# Side-chain swaps in a minibinder against a mycobacterial YbaB/EbfC protein

The target was a YbaB/EbfC family DNA-binding protein from Mycobacterium.

Target sequence: MTEAGTNRVGNRFDTAMSDDEYTAAFLKQTEMVQAAVAAFHADCERRSEELGPFGDDVQATLNRDGHLEDLYIDPTALTRYTHLELEDVITDALRGGAERLGAVLVETWHDHYEAENSPIRELLEE

Starting binder sequence: MKELIELLKEFLEEMEDSIPEDSFEKLIEKLREIEELYEETGDSREVRREIRKLIKAIFKVAIIHLIPEQIIRRFIKRLKDALEEAR

The predicted pose of the binder on its target:
């Protein structure tokens, strides 16, 4: 073995690894990737659910994937707005909701993959 | 070894629509180079080394482009089985 690996305890050549040791180290790295991805997606789900509806007279509820799950329109808005104004308020609620969700998901991505203590940060930097 | 190479090809094709065309083309070109090397050397240390590099590159692309967790999990399970069988 000419390449250094992550497991060197008990190595008779100090730094050499066999093909089997290299394969085992790679399988362990693969398990770390799986755990990090699962943690990221679980956190995305949690944070997106915590956001709740966005807006005032028109309230949009988006899921983690950005799909609209619910749209509430205050009944008094139907008499206070013209049709064109209501269209603008709905558009603003949808856009604002999507922007808020996007910001949370970007922050979650950073926390899980770019943070200094992330177990897979080294893999992603290469 | 052939099974592992076919697995990598299947996964790349599954990701194709979810990643940039340039990223897909770089990964599939690397796979083709590995296939040529395998034809020349068989199951050599060189082929095994290049496969591990490709798998790392595949994980990086999959994470960066937010490939769904269930797809990554299925790939990892099949990869573990193929690597243990190739030993």
């Amino acid at each position: 073995m000419t390449e250094a690996g992550t497991n060197r305890v008990g190595n008779r050549f100090d730094t050499a690894m066999s093909d089997d040791e290299y394969t085992a180290a790679f399988l362990k790295q693969t398990e770390m990737v799986q755990a990090a991805v699962a943690a990221f997606h679980a956190d995305c789900e949690r944070r997106s659910e915590e956001l709740g509806p966005f807006g005032d007279d028109v309230q949009a509820t988006l899921n983690r994937d950005g799909h609209l799950e619910d749209l509430y329109i205050d009944p008094t808005a139907l008499t206070r707005y013209t049709h064109l104004e209501l269209e603008d308020v709905i558009t603003d609620a949808l856009r604002g909701g999507a922007e808020r969700l996007g910001a949370v998901l970007v922050e979650t991505w950073h926390d899980h993959y770019e943070a200094e203590n992330s177990p897979i940060r080294e893999l992603l930097e290469e | 070894m052939k099974e592992l190479i076919e697995l990598l090809k299947e996964f790349l094709e599954e990701m194709e629509d979810s990643i940039p065309e340039d990223s897909f083309e770089k990964l599939i070109e690397k796979l083709r180079e590995i296939e040529e090397l395998y034809e020349e050397t068989g199951d050599s240390r060189e082929v095994r080394r290049e496969i591990r590099k490709l798998i790392k590159a595949i994980f990086k692309v999959a994470i960066i482009h937010l490939i769904p967790e269930q797809i990554i999990r299925r790939f990892i399970k099949r990869l573990k089985d193929a690597l243990e069988e190739a030993r």

Binding was never measured; every structure and outcome here is a computational prediction.

## p.Leu79Ala

The swap p.Leu79Ala, in binder helix 4, left predicted affinity about unchanged and was not kept. Leucine had only grazed target Phe26 and Thr30, and alanine brushed target Leu27 in a shifted pose. So marginal a contact apparently cost little to trim.

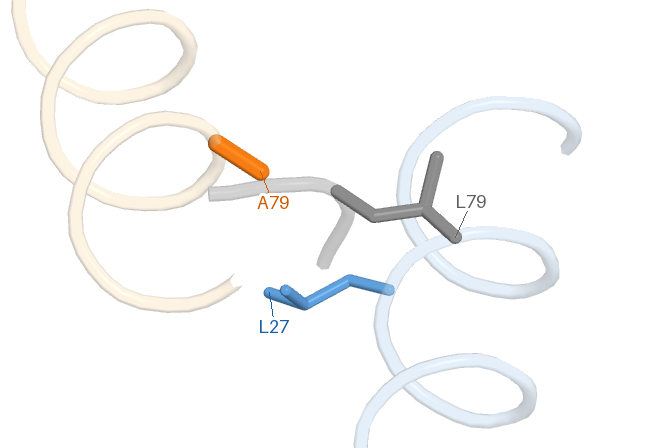
Binder p.Leu79Ala near target Leu27, old binder overlaid on the new pose, with the old side chain gray, the new orange and target residues blue. In every panel, a dashed line is a polar contact in that particular model; the text counts only contacts that most of the models share.

## p.Arg49Leu

With p.Arg49Leu in helix 3, the variant matched the starting design in silico. Arginine had no persistent partner and leucine only skimmed target Tyr22, so little was exchanged. Arginine stayed.

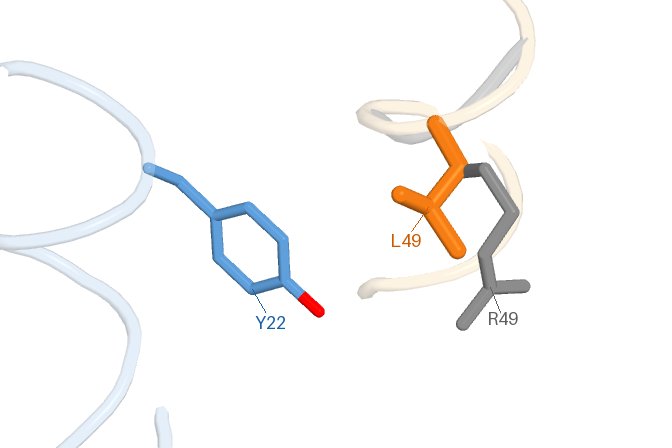
Binder p.Arg49Leu near target Tyr22, old binder overlaid on the new pose.

## p.Arg73Glu and p.Arg87Asn

Pairing p.Arg73Glu with p.Arg87Asn made no appreciable difference to predicted affinity, and neither was retained. Binder position 73, in helix 4, grazed target Gln34 with either charge. The terminal residue traded contact with target Thr23 for a faint touch on Asp20.

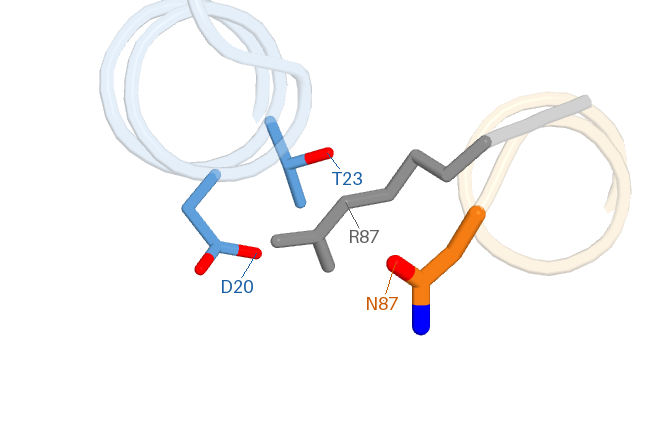
Binder p.Arg87Asn with target Asp20 and Thr23.

## p.Ile67Glu and p.Ile76Leu

The variant combining p.Ile67Glu and p.Ile76Leu underperformed the starting design in silico and was dropped. Binder Ile67, in a loop, had no lasting target contact, while Ile76 in helix 4 had rested against target Thr30 and Gln34. The new complex could not be modelled reliably, and neither swap could be blamed individually.

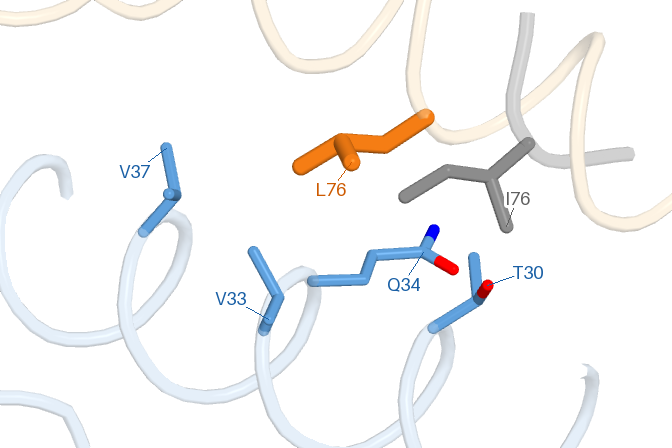
Binder p.Ile76Leu with target Thr30, Val33, Gln34 and Val37.

## p.Arg52Phe

Predicted affinity was much higher with p.Arg52Phe, and this variant became the working design. From helix 3, arginine had lain against target Tyr22 and Phe26; phenylalanine kept both and added Thr23. An uncharged ring probably suited this aromatic patch better than a flexible, charged chain. Nearby, binder Arg49 gained a salt bridge to target Asp19 and contact with Tyr22.

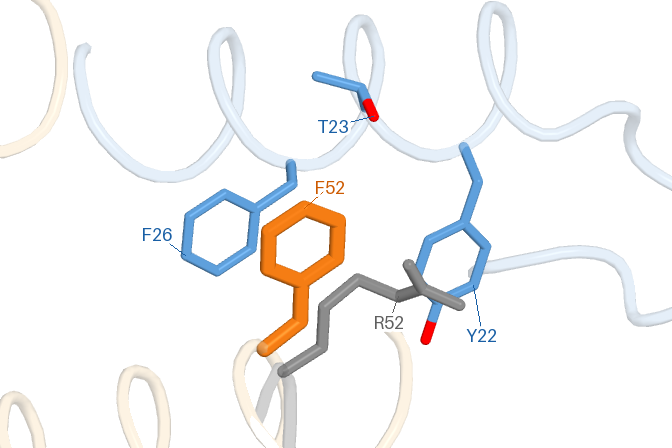
Binder p.Arg52Phe with target Tyr22, Thr23 and Phe26.

## p.Lys56Pro

Introducing p.Lys56Pro lowered predicted affinity sharply, so lysine stayed. It had touched target Phe26, Gln29 and Leu123 and formed a salt bridge with Glu126, whereas the variant had no dependable pose. Proline lacks the amide hydrogen needed for helical hydrogen bonding and probably distorted binder helix 3.

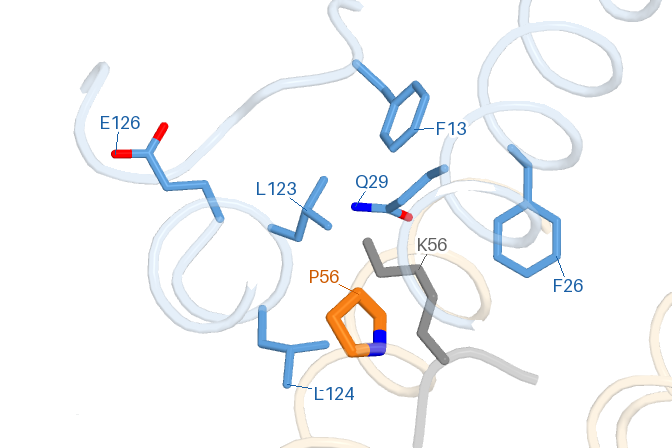
Binder p.Lys56Pro with target Phe13, Phe26, Gln29, Leu123, Leu124 and Glu126.

## p.Phe52Val and p.Leu66Asn

Together, p.Phe52Val and p.Leu66Asn underperformed the working design in silico and were set aside. Valine reached target Tyr22 and Phe26 but not Thr23, and binder Arg49 lost its salt bridge. In the binder loop, Leu66 had nestled against target Phe40 and Trp109, while asparagine only brushed Phe40 and His41. Both swaps reduced nonpolar surface beside aromatic rings, so either could have contributed.

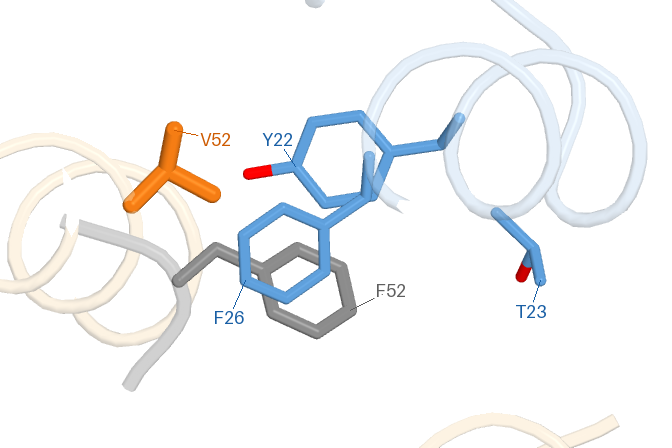
Binder p.Phe52Val with target Tyr22, Thr23 and Phe26.

## p.Ile76Glu

The p.Ile76Glu variant ran level with the working design in silico and was not adopted. Glutamate preserved the contacts with target Thr30 and Gln34 and added a hydrogen bond to the Glu31 backbone. However, binder Phe59 lost target Val33, and binder Ile63 lost target Tyr113 and Leu124. The polar gains may have offset the hydrophobic losses.

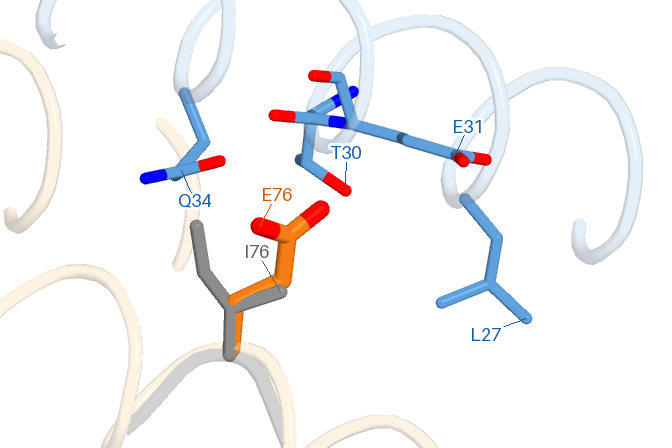
Binder p.Ile76Glu with target Leu27, Thr30, Glu31 and Gln34, old binder overlaid on the new pose.

## p.Lys56Met

With p.Lys56Met, predicted affinity was higher, and the swap joined Phe52 in the working design. Methionine met target Phe26, Gln29 and Leu123 just as lysine had, while the salt bridge to target Glu126 passed to binder Lys60. A long, uncharged, helix-friendly chain plausibly fitted these mostly nonpolar neighbors better.

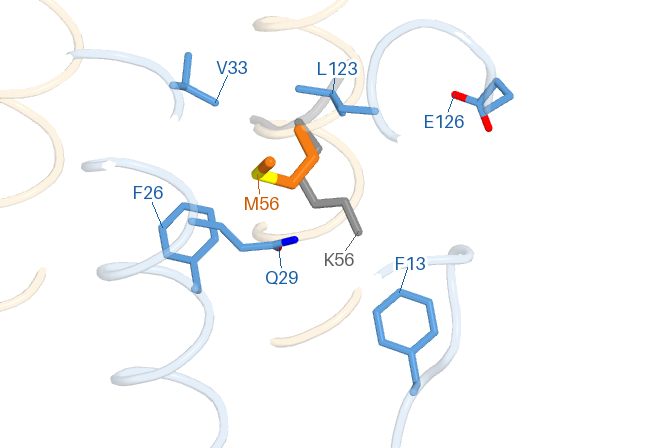
Binder p.Lys56Met with target Phe13, Phe26, Gln29, Val33, Leu123 and Glu126.

## p.Lys53Pro

The p.Lys53Pro variant underperformed heavily in silico and was discarded. Lysine had merely skimmed target Asn11 and Tyr22, and proline still skimmed Tyr22. The losses lay farther away: binder Lys60 released target Glu126, and binder Leu66 left target Trp109. This suggested that proline disturbed helix 3 as a whole.

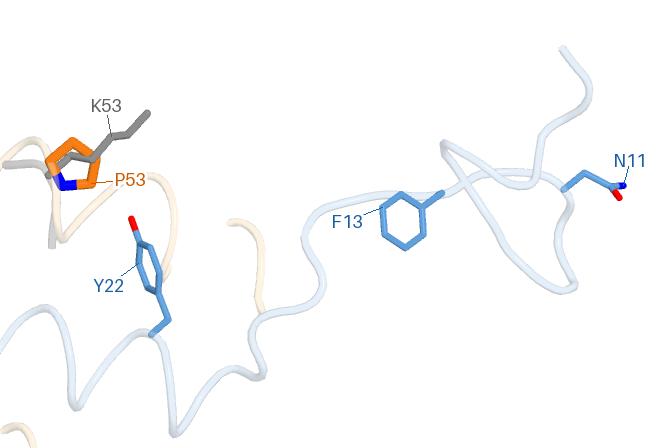
Binder p.Lys53Pro with target Asn11, Phe13 and Tyr22.

## p.Lys60Asn

Predicted affinity was far lower with p.Lys60Asn, which was rejected. From helix 3, lysine had stretched along target Leu123 and Leu124 and paired with Glu126. Asparagine retained only Leu124, and binder Met56 also lost target Leu123. The shorter, neutral chain seemed unable to hold the target's C-terminal end.

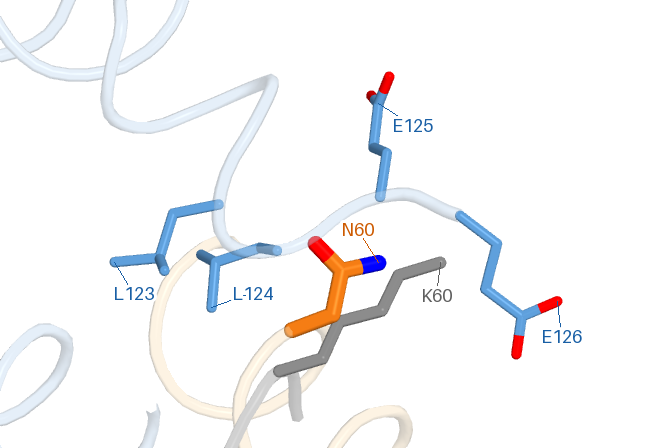
Binder p.Lys60Asn with target Leu123, Leu124, Glu125 and Glu126.

## p.Phe52Asp

In silico, p.Phe52Asp underperformed the working design by a wide margin, so phenylalanine remained. Aspartate hydrogen-bonded to target Tyr22 and still touched Phe26 but lost Thr23, and the salt bridge from binder Lys60 disappeared. The hydrogen bond probably could not repay losing the ring and placing a small carboxylate against aromatic surface.

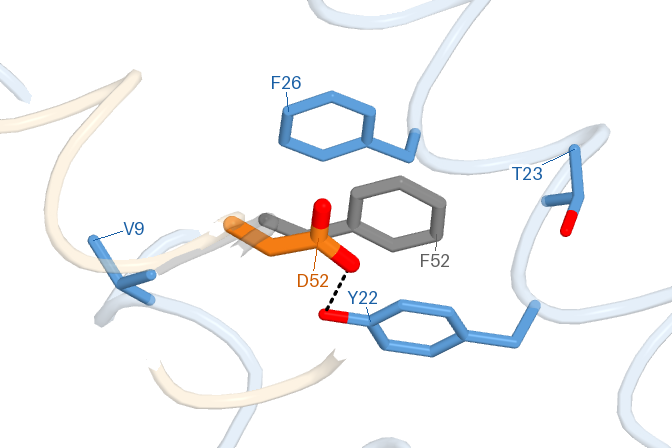
Binder p.Phe52Asp with target Val9, Tyr22, Thr23 and Phe26.

## p.Ile55Leu

The swap p.Ile55Leu gave much lower predicted affinity and was not kept. Isoleucine in helix 3 had leaned on target Phe26, but with leucine no trustworthy pose emerged. The contacts did not explain so large an effect, although leucine branches farther from the backbone and may have fitted poorly.

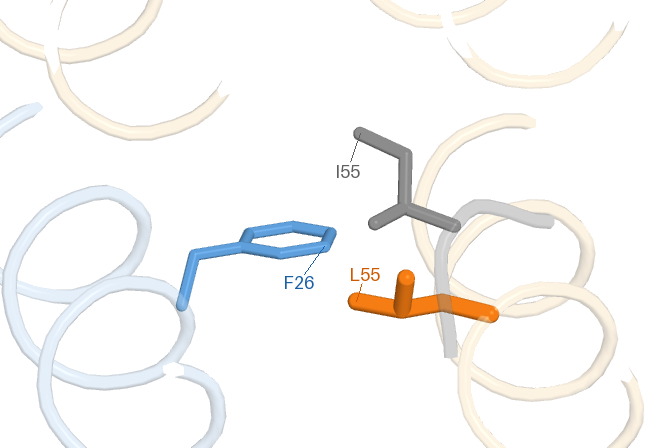
Binder p.Ile55Leu with target Phe26.

## p.Arg48Asn

Predicted affinity held steady with p.Arg48Asn, and the working design was left alone. Arginine in helix 3 had only glanced off target Asp19 and Thr23, and asparagine made no consistent contact. The position appeared peripheral.

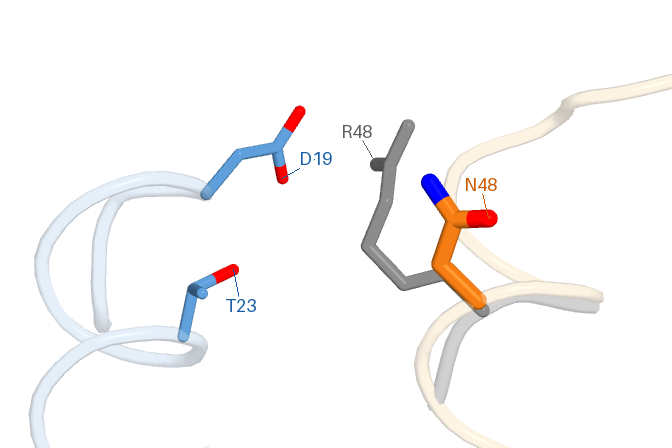
Binder p.Arg48Asn with target Asp19 and Thr23.

## p.Arg49Glu and p.Lys60Ser

The variant carrying p.Arg49Glu and p.Lys60Ser underperformed severely in silico and was abandoned. Binder Arg49 had engaged target Asp19, Tyr22 and the Met17 backbone, while binder Lys60 had held target Leu123, Leu124 and Glu126. No reliable complex was obtained. Glutamate might have repelled Asp19, and serine was probably too short, but their effects were not separated.

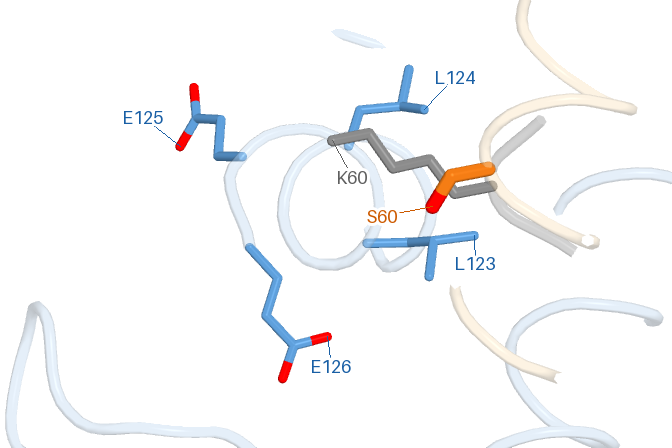
Binder p.Lys60Ser with target Leu123, Leu124, Glu125 and Glu126.

## p.Ile55Val and p.Leu66Val

Combining p.Ile55Val with p.Leu66Val outperformed the working design in silico, and both were carried forward. Binder Val55 kept the contact with target Phe26 and, unlike leucine, shared isoleucine's branching next to the backbone. Binder position 66 moved from target Trp109 to Phe40. Binder Ile63 gained a backbone hydrogen bond with Trp109, and binder Ile72 met target Val37. The smaller side chains may have let the surfaces settle together, though neither was tested alone.

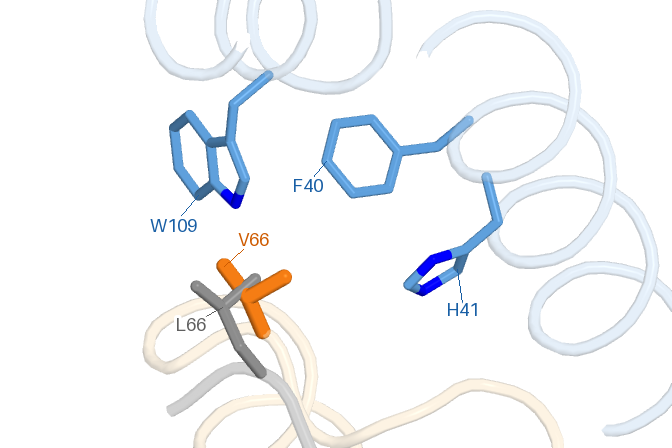
Binder p.Leu66Val with target Phe40, His41 and Trp109.

## p.Val66Glu and p.Ile76His

With p.Val66Glu and p.Ile76His, predicted affinity was essentially the same, and neither swap was taken up. Binder Glu66 lay against target Trp109 instead of Phe40, while binder Ile63 lost its hold on Trp109. Binder His76 kept target Thr30 and Gln34, added Glu31 and hydrogen-bonded to Thr30. Gains and losses may have balanced.

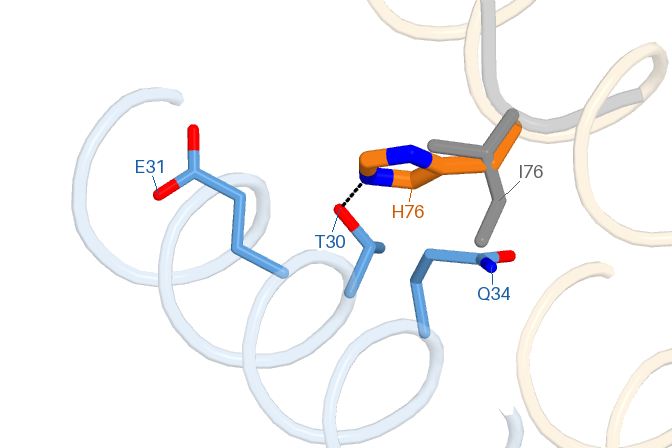
Binder p.Ile76His with target Thr30, Glu31 and Gln34.

## p.Arg73Glu and p.Ile76His

Predicted affinity was lower when p.Arg73Glu accompanied p.Ile76His, so the working design stood. Binder His76 again hydrogen-bonded to target Thr30, and position 73 still only grazed target Gln34. Binder Arg45 took over contacts near target Tyr22 from Arg49, and binder Glu69 lost target Val37. Each swap had appeared in a different, neutral pairing, and the contacts did not clearly explain this decline.

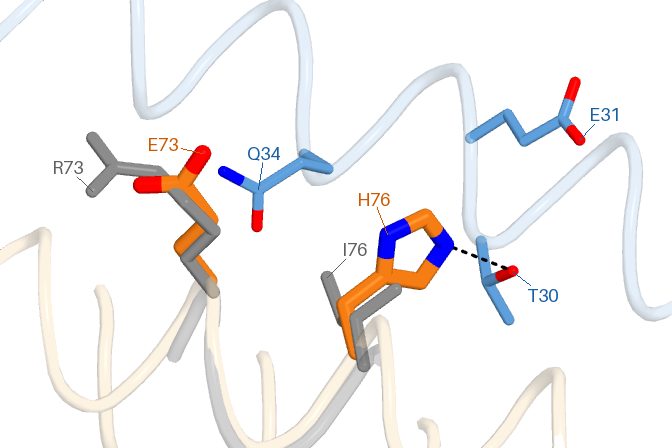
Binder p.Ile76His and p.Arg73Glu with target Thr30, Glu31 and Gln34.

## The final design

The best design carried p.Arg52Phe, p.Ile55Val, p.Lys56Met and p.Leu66Val. It far outperformed the starting design in silico, and its interface was predicted with confidence.

Final binder sequence: MKELIELLKEFLEEMEDSIPEDSFEKLIEKLREIEELYEETGDSREVRREIFKLVMAIFKVAIIHVIPEQIIRRFIKRLKDALEEAR

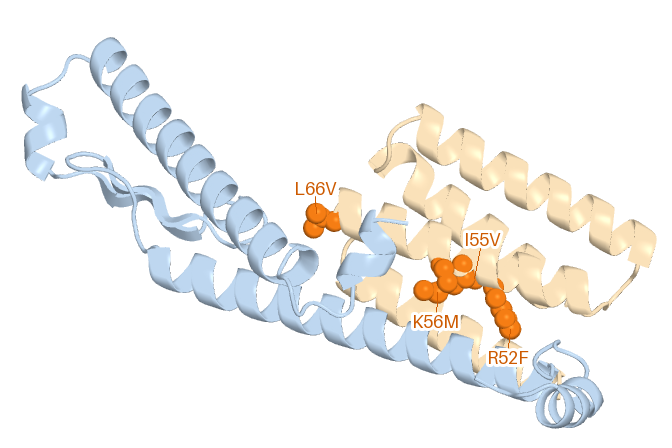
The final complex, with the target pale blue, the binder pale orange and side chains that differ from the start as orange spheres.

## What the target wanted from a binder

The predictions favored nonpolar side chains around target Tyr22 and Phe26: an aromatic ring at binder position 52, valine or isoleucine at 55, and methionine at 56. At 60 they favored long, positive lysine, able to reach target Leu123 and Leu124 near acidic Glu126.

Binder Phe59, Ile63, Ile72, Leu79 and Leu83 supplied further hydrophobic contacts in the final model, although only Leu79 was varied, with little effect. Ile63 bridged target Val37 and the region around Trp109 and Tyr113. At the edges, binder Arg45, Lys80 and Arg87 paired with target Asp19, Glu31 and Asp20, respectively. Binder positions 66 and 76 accepted polar residues in some settings without net benefit.

The predictions argued against proline within helix 3, aspartate at 52, leucine at 55 and short polar residues at 60. An added hydrogen bond was not enough to raise predicted affinity when hydrophobic contact was lost with it.